# Design review of a nanobody against a PemK/MazF family toxin

The binder covered a surface of short strands and adjoining loops, where basic side chains lay alongside small polar residues, prolines and aromatic rings. That surface belonged to a type II toxin-antitoxin system PemK/MazF family toxin from an unclassified Thioalkalivibrio. All structures and outcomes described here were computed, and no affinity was measured.

Target sequence: MTAEPGAIVAIPFPFSDLTTRKRRPVLVLSEIDRFGDFAALAVTSSPNQTHAIEVNPNMLLEGSLPKTSWVRYDKIFTLSSRLITHQYAKLDAQTVDGIRAHFCRHFHCP

Starting nanobody (VHH), 122 residues: QVQLQESGGGLVQAGGSLRLSCAASGNNFSFIIMGWYRQAPGKEREFVASITSVGNTRYADSVKGRFTISRDNAKNTVYLQMNSLKPEDTAVYYCAVDAIPDGDWNNVYTYWGQGTQVTVSS

Residues were numbered sequentially along each chain, without an antibody numbering scheme. At the start, the nanobody's CDR3 reached from the target's Lys22 and Arg23 to its Ser45, Pro66 and Tyr88. CDR1 and several framework residues lay against the target's Thr85–Tyr88 stretch, while CDR2 met its Glu62–Ser64 loop. A script chose the substitutions, all in the binder, and each variant was built on and compared with the baseline, the best design up to that point.

Variant 1. S50I+D98G changed Ser50 in CDR2, which only grazed the target's His86, and Asp98 in CDR3, which lay against His86 and Tyr88 and hydrogen-bonded to the latter. The predicted effect was strongly negative, and no reliable binding arrangement emerged. Glycine removed the hydrogen-bonding side chain and may have loosened the loop, although the bulkier Ile50 could also have contributed.

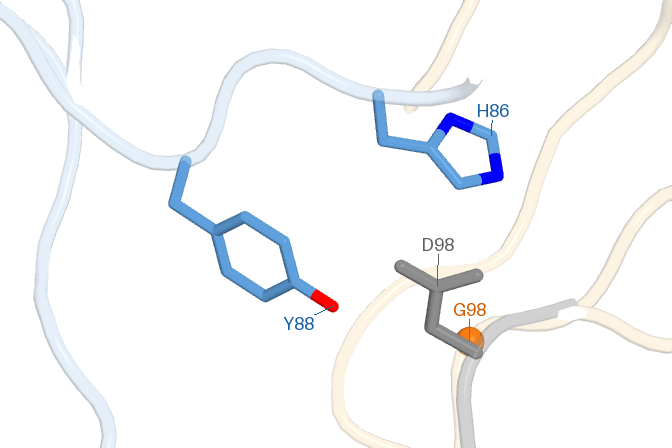
D98G near the target's His86 and Tyr88, with the variant laid onto the earlier pose (old side chain gray, new one orange, target residues blue). These views use one predicted model apiece and draw its polar contacts as dashes; only those that persist from model to model count as bonds in the text.

Variant 2. I33M+D98N paired the binder's Asp98 with Ile33 in CDR1, which also rested on the target's His86 and Tyr88. The calculation heavily disfavored the pair and could not place the binder with confidence. Asparagine kept aspartate's shape without its charge, so the carboxylate may have mattered. Flexible methionine might equally have fitted the rings less well than branched isoleucine.

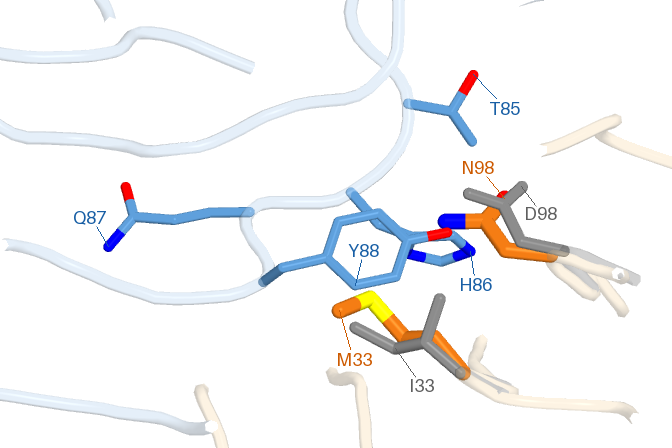
D98N and I33M beside the target's Thr85, His86, Gln87 and Tyr88, with the variant laid onto the earlier pose.

Variant 3. R58E+N107S replaced Arg58 in CDR2, which formed a salt bridge with the target's Glu62 and touched Gln87, and Asn107 in CDR3, which hydrogen-bonded to the target's Lys22. A large predicted loss followed, leaving the pose uncertain. Putting a negative charge beside Glu62 probably introduced repulsion, and the shorter serine may not have reached Lys22.

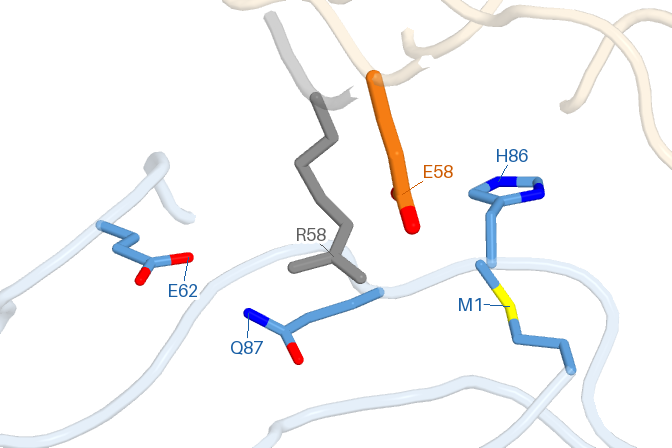
R58E with the target's Met1, Glu62, His86 and Gln87.

Variant 4. D98H+N106Q altered two CDR3 hydrogen bonders: Asp98, directed at the target's Tyr88, and Asn106, directed at its Ser45. Predicted binding was sharply reduced, with no dependable model of the complex. Both replacements could still form hydrogen bonds but were larger, suggesting that polarity without the original reach was insufficient at one or both sites.

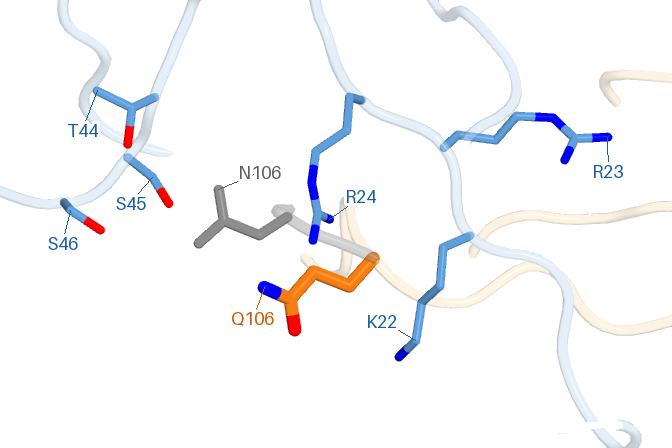
N106Q among the target's Lys22–Arg24 and Thr44–Ser46.

Variant 5. S50N+W105L combined the peripheral Ser50 with Trp105 in CDR3, which lay against the target's Pro25, Ser45, Pro66, Lys67 and Tyr88 and hydrogen-bonded to Ser69. The variant was strongly disfavored by the calculation and found no credible pose. Leucine offered neither the indole's broad face nor its hydrogen-bond donor, a likely explanation, though Asn50 was not tested separately.

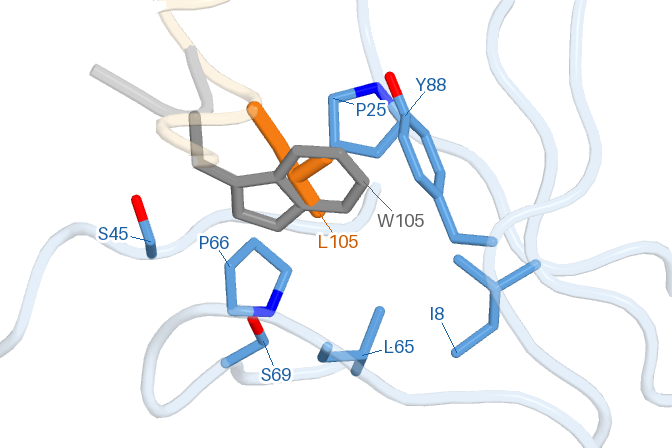
W105L with the target's Ile8, Pro25, Ser45, Leu65, Pro66, Ser69 and Tyr88.

Variant 6. R58E+W105F+N106G acted on the binder residues that paired with the target's Glu62, filled the site near Pro66 and Tyr88, and bonded to Ser45, respectively. The predicted loss was large, and the binder's placement was unresolved. Phenylalanine kept an aromatic ring but lacked the indole NH. With a charge reversal and a deleted amide alongside it, no single cause could be assigned.

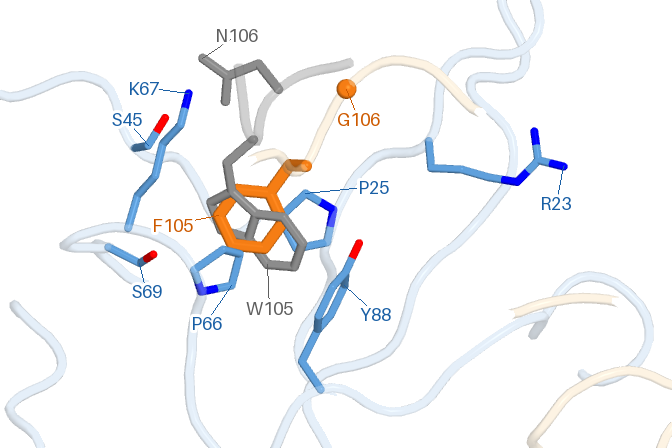
W105F and N106G near the target's Arg23, Pro25, Ser45, Pro66, Lys67, Ser69 and Tyr88.

Variant 7. V108I+T110A concerned the end of CDR3. Val108 touched the target's Ala10 and Arg23 and paired with the Arg23 backbone, while Thr110 lay against Arg23 and hydrogen-bonded to it. Predicted binding was improved, and this variant became the baseline. Ile108 kept the backbone pairing and, in place of Ala10, reached the target's Pro25 and Tyr88. Ala110 stayed against Arg23 and bonded through its backbone to the target's Arg21. Fuller nonpolar packing and longer backbone pairing plausibly explained the gain, though neither substitution was isolated. Elsewhere, the binder's Val54 and Ile100 picked up the target's Gly63 and Pro66, and Asn56 moved its hydrogen bond from Ser64 to the Gly63 backbone. Arg58 lost its salt bridge and Ala96 its bond to the target's His86, so neither interaction appeared essential.

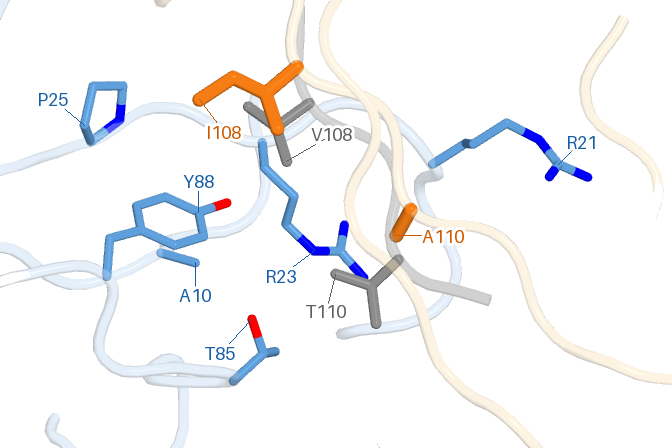
V108I and T110A with the target's Ala10, Arg21, Arg23, Pro25, Thr85 and Tyr88.

Variant 8. I32P+G103I+N106E changed Ile32 in CDR1, which rested on the target's Pro66 and Tyr88, and two CDR3 residues. Gly103 skimmed the target's Pro66 and Lys67, and Asn106 now hydrogen-bonded to its Thr44 and Ser46. The effect on predicted binding was strongly negative, and no trustworthy pose remained. Proline may have distorted CDR1, while glutamate was longer than asparagine and could not donate hydrogen bonds as the amide did.

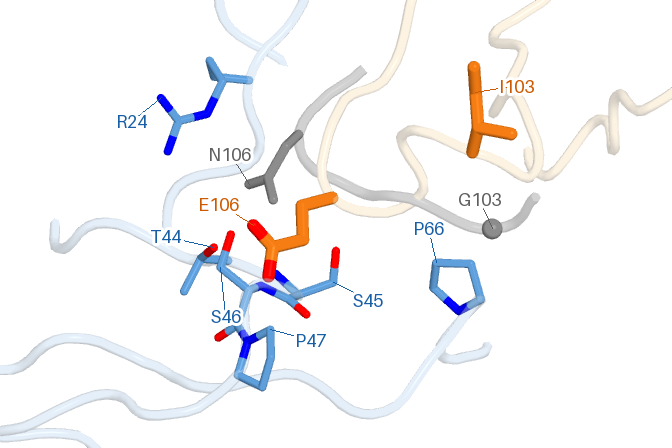
N106E and G103I near the target's Arg24, Thr44–Pro47 and Pro66, with the variant laid onto the earlier pose.

Variant 9. G103R+Y109F replaced the lightly engaged Gly103 and, also in CDR3, Tyr109, which lay along the target's Arg21 and Lys22. Predicted binding was essentially unchanged, and the baseline was retained. Phe109 kept the same packing, suggesting that the hydroxyl added little. Arg103 touched the target's Pro66 and bonded to its backbone, so this position could accommodate a long side chain, although the new contacts brought no evident net benefit.

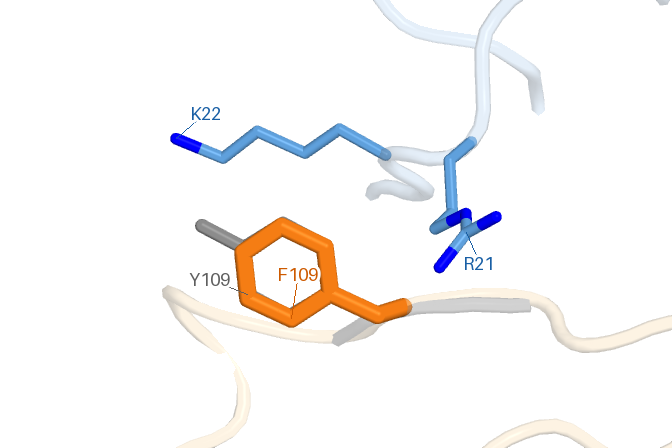
Y109F beside the target's Arg21 and Lys22.

Variant 10. D98E+D102E+N106K lengthened three CDR3 side chains. Asp98 bonded to the target's Tyr88, Asp102 had no persistent partner, and Asn106 bonded to the target's Thr44 and Ser46. The result was a large predicted loss without a well-defined complex. Keeping a negative charge at position 98 was not enough in this combination. Its extra length, or a lysine in the small polar site at 106, may have upset the fit.

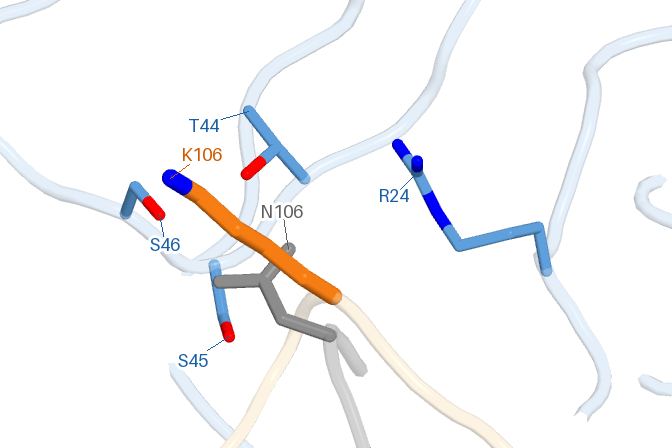
N106K near the target's Arg24, Thr44, Ser45 and Ser46, with the variant laid onto the earlier pose.

Variant 11. V54S+N56W+D104G involved Val54 and Asn56 in CDR2 and Asp104 in CDR3. Val54 touched the target's Gly63, Asn56 lay on Glu62 and bonded to the Gly63 backbone, and Asp104 only brushed Ser45. The calculation favored this variant, which became the baseline with the earlier pair still in place. Trp56 spread across the target's Glu62, Gly63, Gln87, Tyr88 and Ala89, and Ser54 hydrogen-bonded to Ser64. Gly104 remained marginal, but the neighboring Trp105 and Asn106 gained packing on the target's Ile8 and Thr44, respectively. The binder's Arg58 lost a hydrogen bond to Gln87, and Ile100 left Pro66. An indole bridging the target's loop and neighboring strand was a plausible source of the gain, but the credit belonged to the three substitutions together.

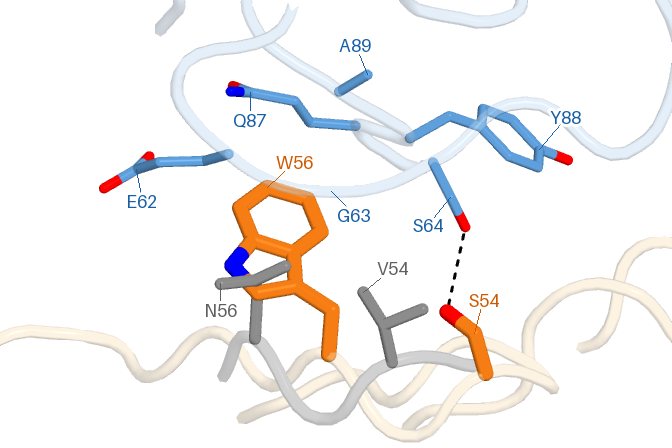
N56W and V54S with the target's Glu62–Ser64 and Gln87–Ala89.

Variant 12. W105F+I108T+A110T changed Trp105, nestled among the target's Ile8, Pro25, Leu65, Pro66, Lys67 and Tyr88, together with Ile108 and Ala110, which paired with the target's Arg23 and Arg21 backbones. Predicted binding fell steeply, and the calculation settled on no reliable pose. A smaller ring at 105 and a hydroxyl at 108 probably weakened the nonpolar packing around Pro25. Thr110 had been compatible with the starting pose, making it a less likely sole cause.

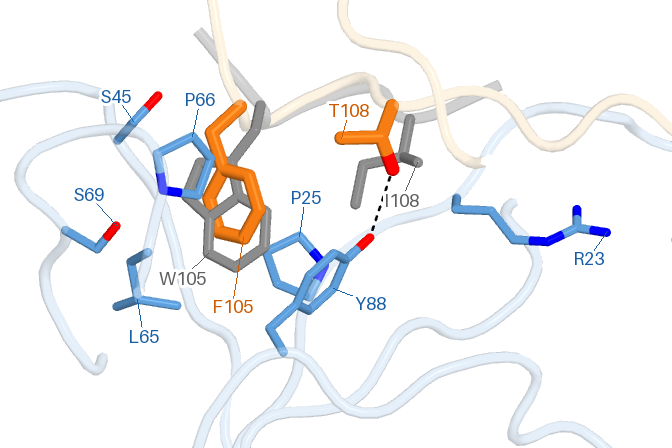
W105F and I108T with the target's Arg23, Pro25, Ser45, Leu65, Pro66, Ser69 and Tyr88.

Variant 13. I32V+S50T+N106R altered Ile32 on the target's Pro66 and Tyr88, Ser50 at the edge of His86, and Asn106, which now bonded to Thr44, Ser45 and Ser46. The predicted effect was negative by a wide margin. Val32 kept only Tyr88, Thr50 had no stable contact, and Arg106 bonded only to Ser46. The binder's Tyr37, Ser54 and Trp56 also lost contacts, despite additions at Asp98 and Ile100. Arginine apparently could not reproduce the compact amide's network, and the shorter valine may have compounded the loss.

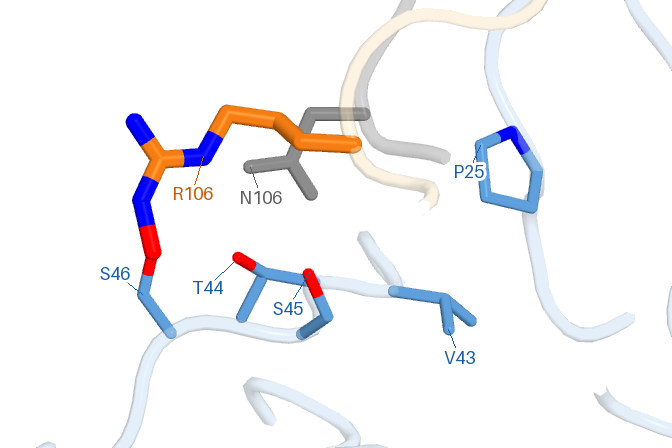
N106R with the target's Pro25 and Val43–Ser46.

Variant 14. W56H+A96G replaced the bridging Trp56 and Ala96 in CDR3, whose backbone again bonded to the target's His86 in this baseline. The pair was heavily disfavored by the calculation. His56 kept the target's Glu62 and Gly63 but missed Gln87–Ala89, and Gly96 scarcely met His86. This was consistent with a benefit from the larger ring's span, although added flexibility at 96 could also have mattered.

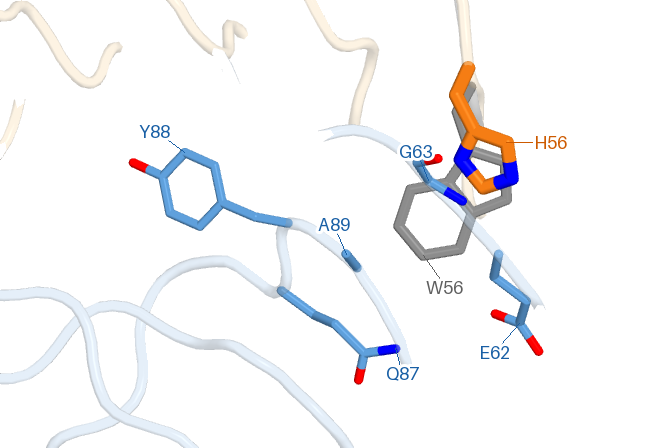
W56H with the target's Glu62, Gly63, Gln87, Tyr88 and Ala89.

Variant 15. D98K+N106Y changed Asp98, against the target's His86 and Tyr88, and Asn106, at its Thr44–Ser46 stretch. Predicted binding was greatly reduced, and no convincing complex was obtained. A charge reversal at one site and a bulky ring at the other both departed from the short polar groups that seemed to fit there.

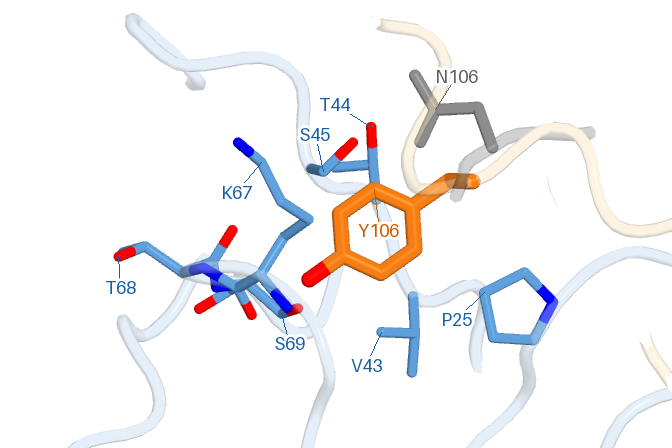
N106Y near the target's Pro25, Val43–Ser45 and Lys67–Ser69, with the variant laid onto the earlier pose.

Variant 16. W105F+N106G+I108T altered the CDR3 residues that together covered the target's Arg23, Pro25, Thr44–Ser46 and Leu65–Lys67. A large predicted loss resulted, with the binder's position in doubt. The combination removed nonpolar surface and side-chain hydrogen bonding from one short segment, which probably left it poorly anchored.

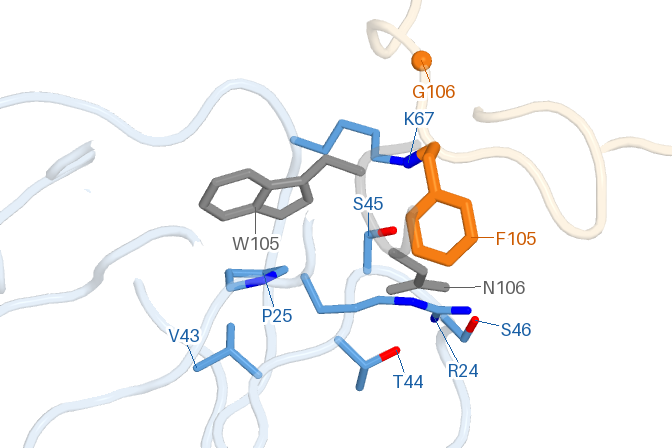
W105F and N106G with the target's Arg24, Pro25, Val43–Ser46 and Lys67.

Variant 17. R58H+D98W+N106T replaced Arg58 on the target's Gln87, Asp98 on His86 and Tyr88, and Asn106 on Thr44–Ser46. The calculation strongly disfavored the variant, and the binder adopted a different pose. Trp98 lay on the target's Asp33, Asp37, Phe38, Ala39 and Thr78. His58 just brushed the target's Phe15 and Phe77, as Thr106 did its Arg100. The move suggested that the original site no longer suited the binder, and the new tryptophan contacts did not compensate.

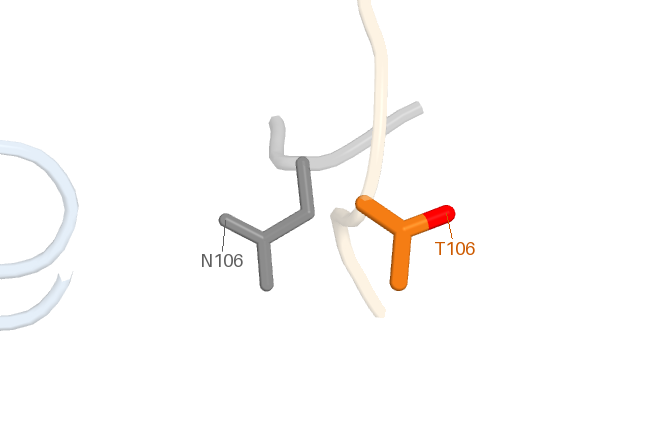
N106T, with the old binder laid onto the new pose and no target residue close enough to be drawn.

Variant 18. S50Q+A96Y enlarged two small binder residues beside the target's His86, which Ser50 grazed and Ala96 bonded through its backbone. The predicted effect was strongly negative. Both new side chains packed against His86, and Gln50 bonded to the target's Gln87 backbone. However, position 96 lost its backbone bond, and the binder's Tyr37, Asp98 and Asn106 lost contacts with Thr85, His86 and Ser45, respectively. The added bulk probably displaced the neighboring residues.

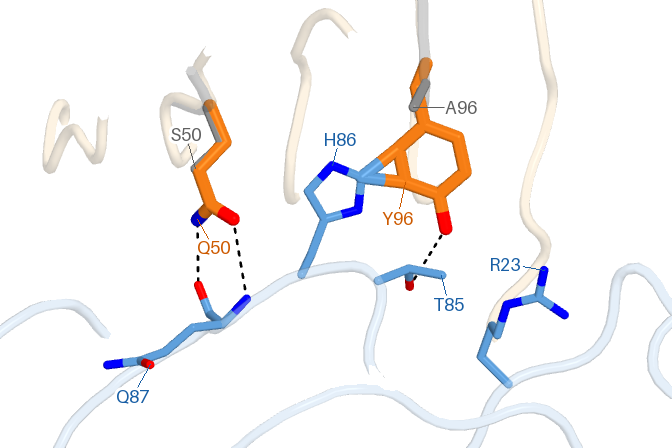
A96Y and S50Q with the target's Arg23, Thr85, His86 and Gln87.

Variant 19. I33Q+A96Q put glutamine in place of Ile33, which rested on the target's His86 and Tyr88, and Ala96, which bonded to His86. Predicted binding was reduced. Gln33 hydrogen-bonded to His86 but left Tyr88, and Gln96 found no lasting partner. The binder's Tyr37 and Asp98 again lost packing on the target's Thr85 and His86. A new hydrogen bond apparently did not repay the loss of close nonpolar fit.

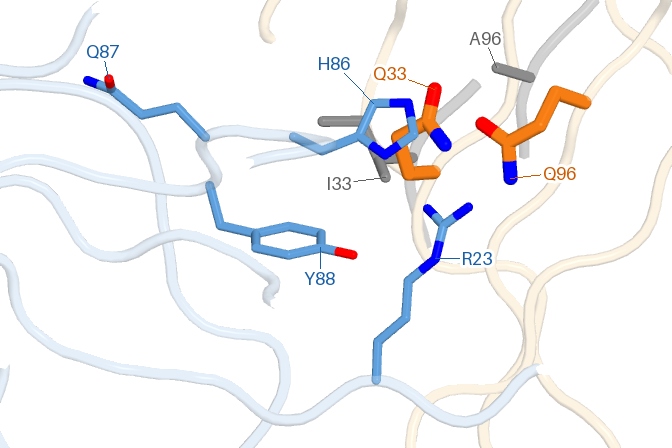
I33Q and A96Q with the target's Arg23, His86, Gln87 and Tyr88.

The best design overall was variant 11, carrying V54S+N56W+D104G+V108I+T110A. Its predicted binding was improved over the start, and its interface was modelled with confidence.

Final sequence: QVQLQESGGGLVQAGGSLRLSCAASGNNFSFIIMGWYRQAPGKEREFVASITSSGWTRYADSVKGRFTISRDNAKNTVYLQMNSLKPEDTAVYYCAVDAIPDGGWNNIYAYWGQGTQVTVSS

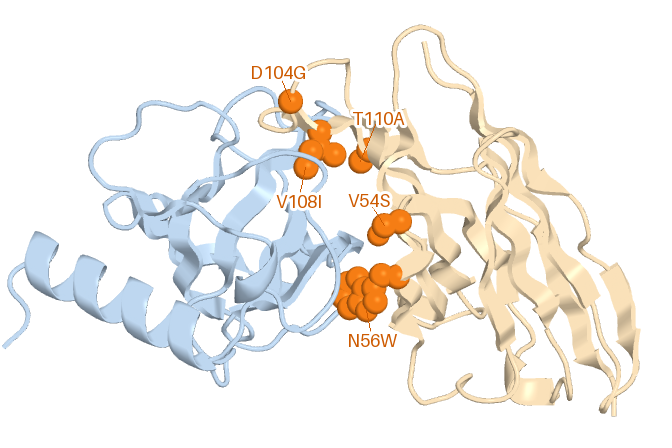
The whole final complex, with the target pale blue, the binder pale orange and the side chains that differ from the start as orange spheres.

The predictions favored a binder that surrounded the target's Tyr88 and covered the nearby Pro25 and Pro66. Trp105 supplied a broad ring and a hydrogen bond to the target's Ser69, supported by branched nonpolar residues at binder positions 32, 33 and 108. Trp56 spanned the target's Glu62–Gly63 and Gln87–Ala89. Short polar residues suited the remaining anchors: Asp98 at the target's Tyr88, Asn106 at Thr44–Ser46 and Ser54 at Ser64. Ile108 and Ala110 paired with the target's Arg23 and Arg21 backbones, and framework Tyr37 held its Thr85. Binder positions 103 and 109 showed some tolerance.

The calculations disfavored smaller replacements for either tryptophan, every tested replacement of Asp98 or Asn106, an acid at binder position 58, and added bulk at 50 or 96 beside the target's His86. Every variant combined substitutions, so these preferences remained inferences. Overall, the predictions favored extending packing and backbone pairing while leaving the compact polar anchors intact.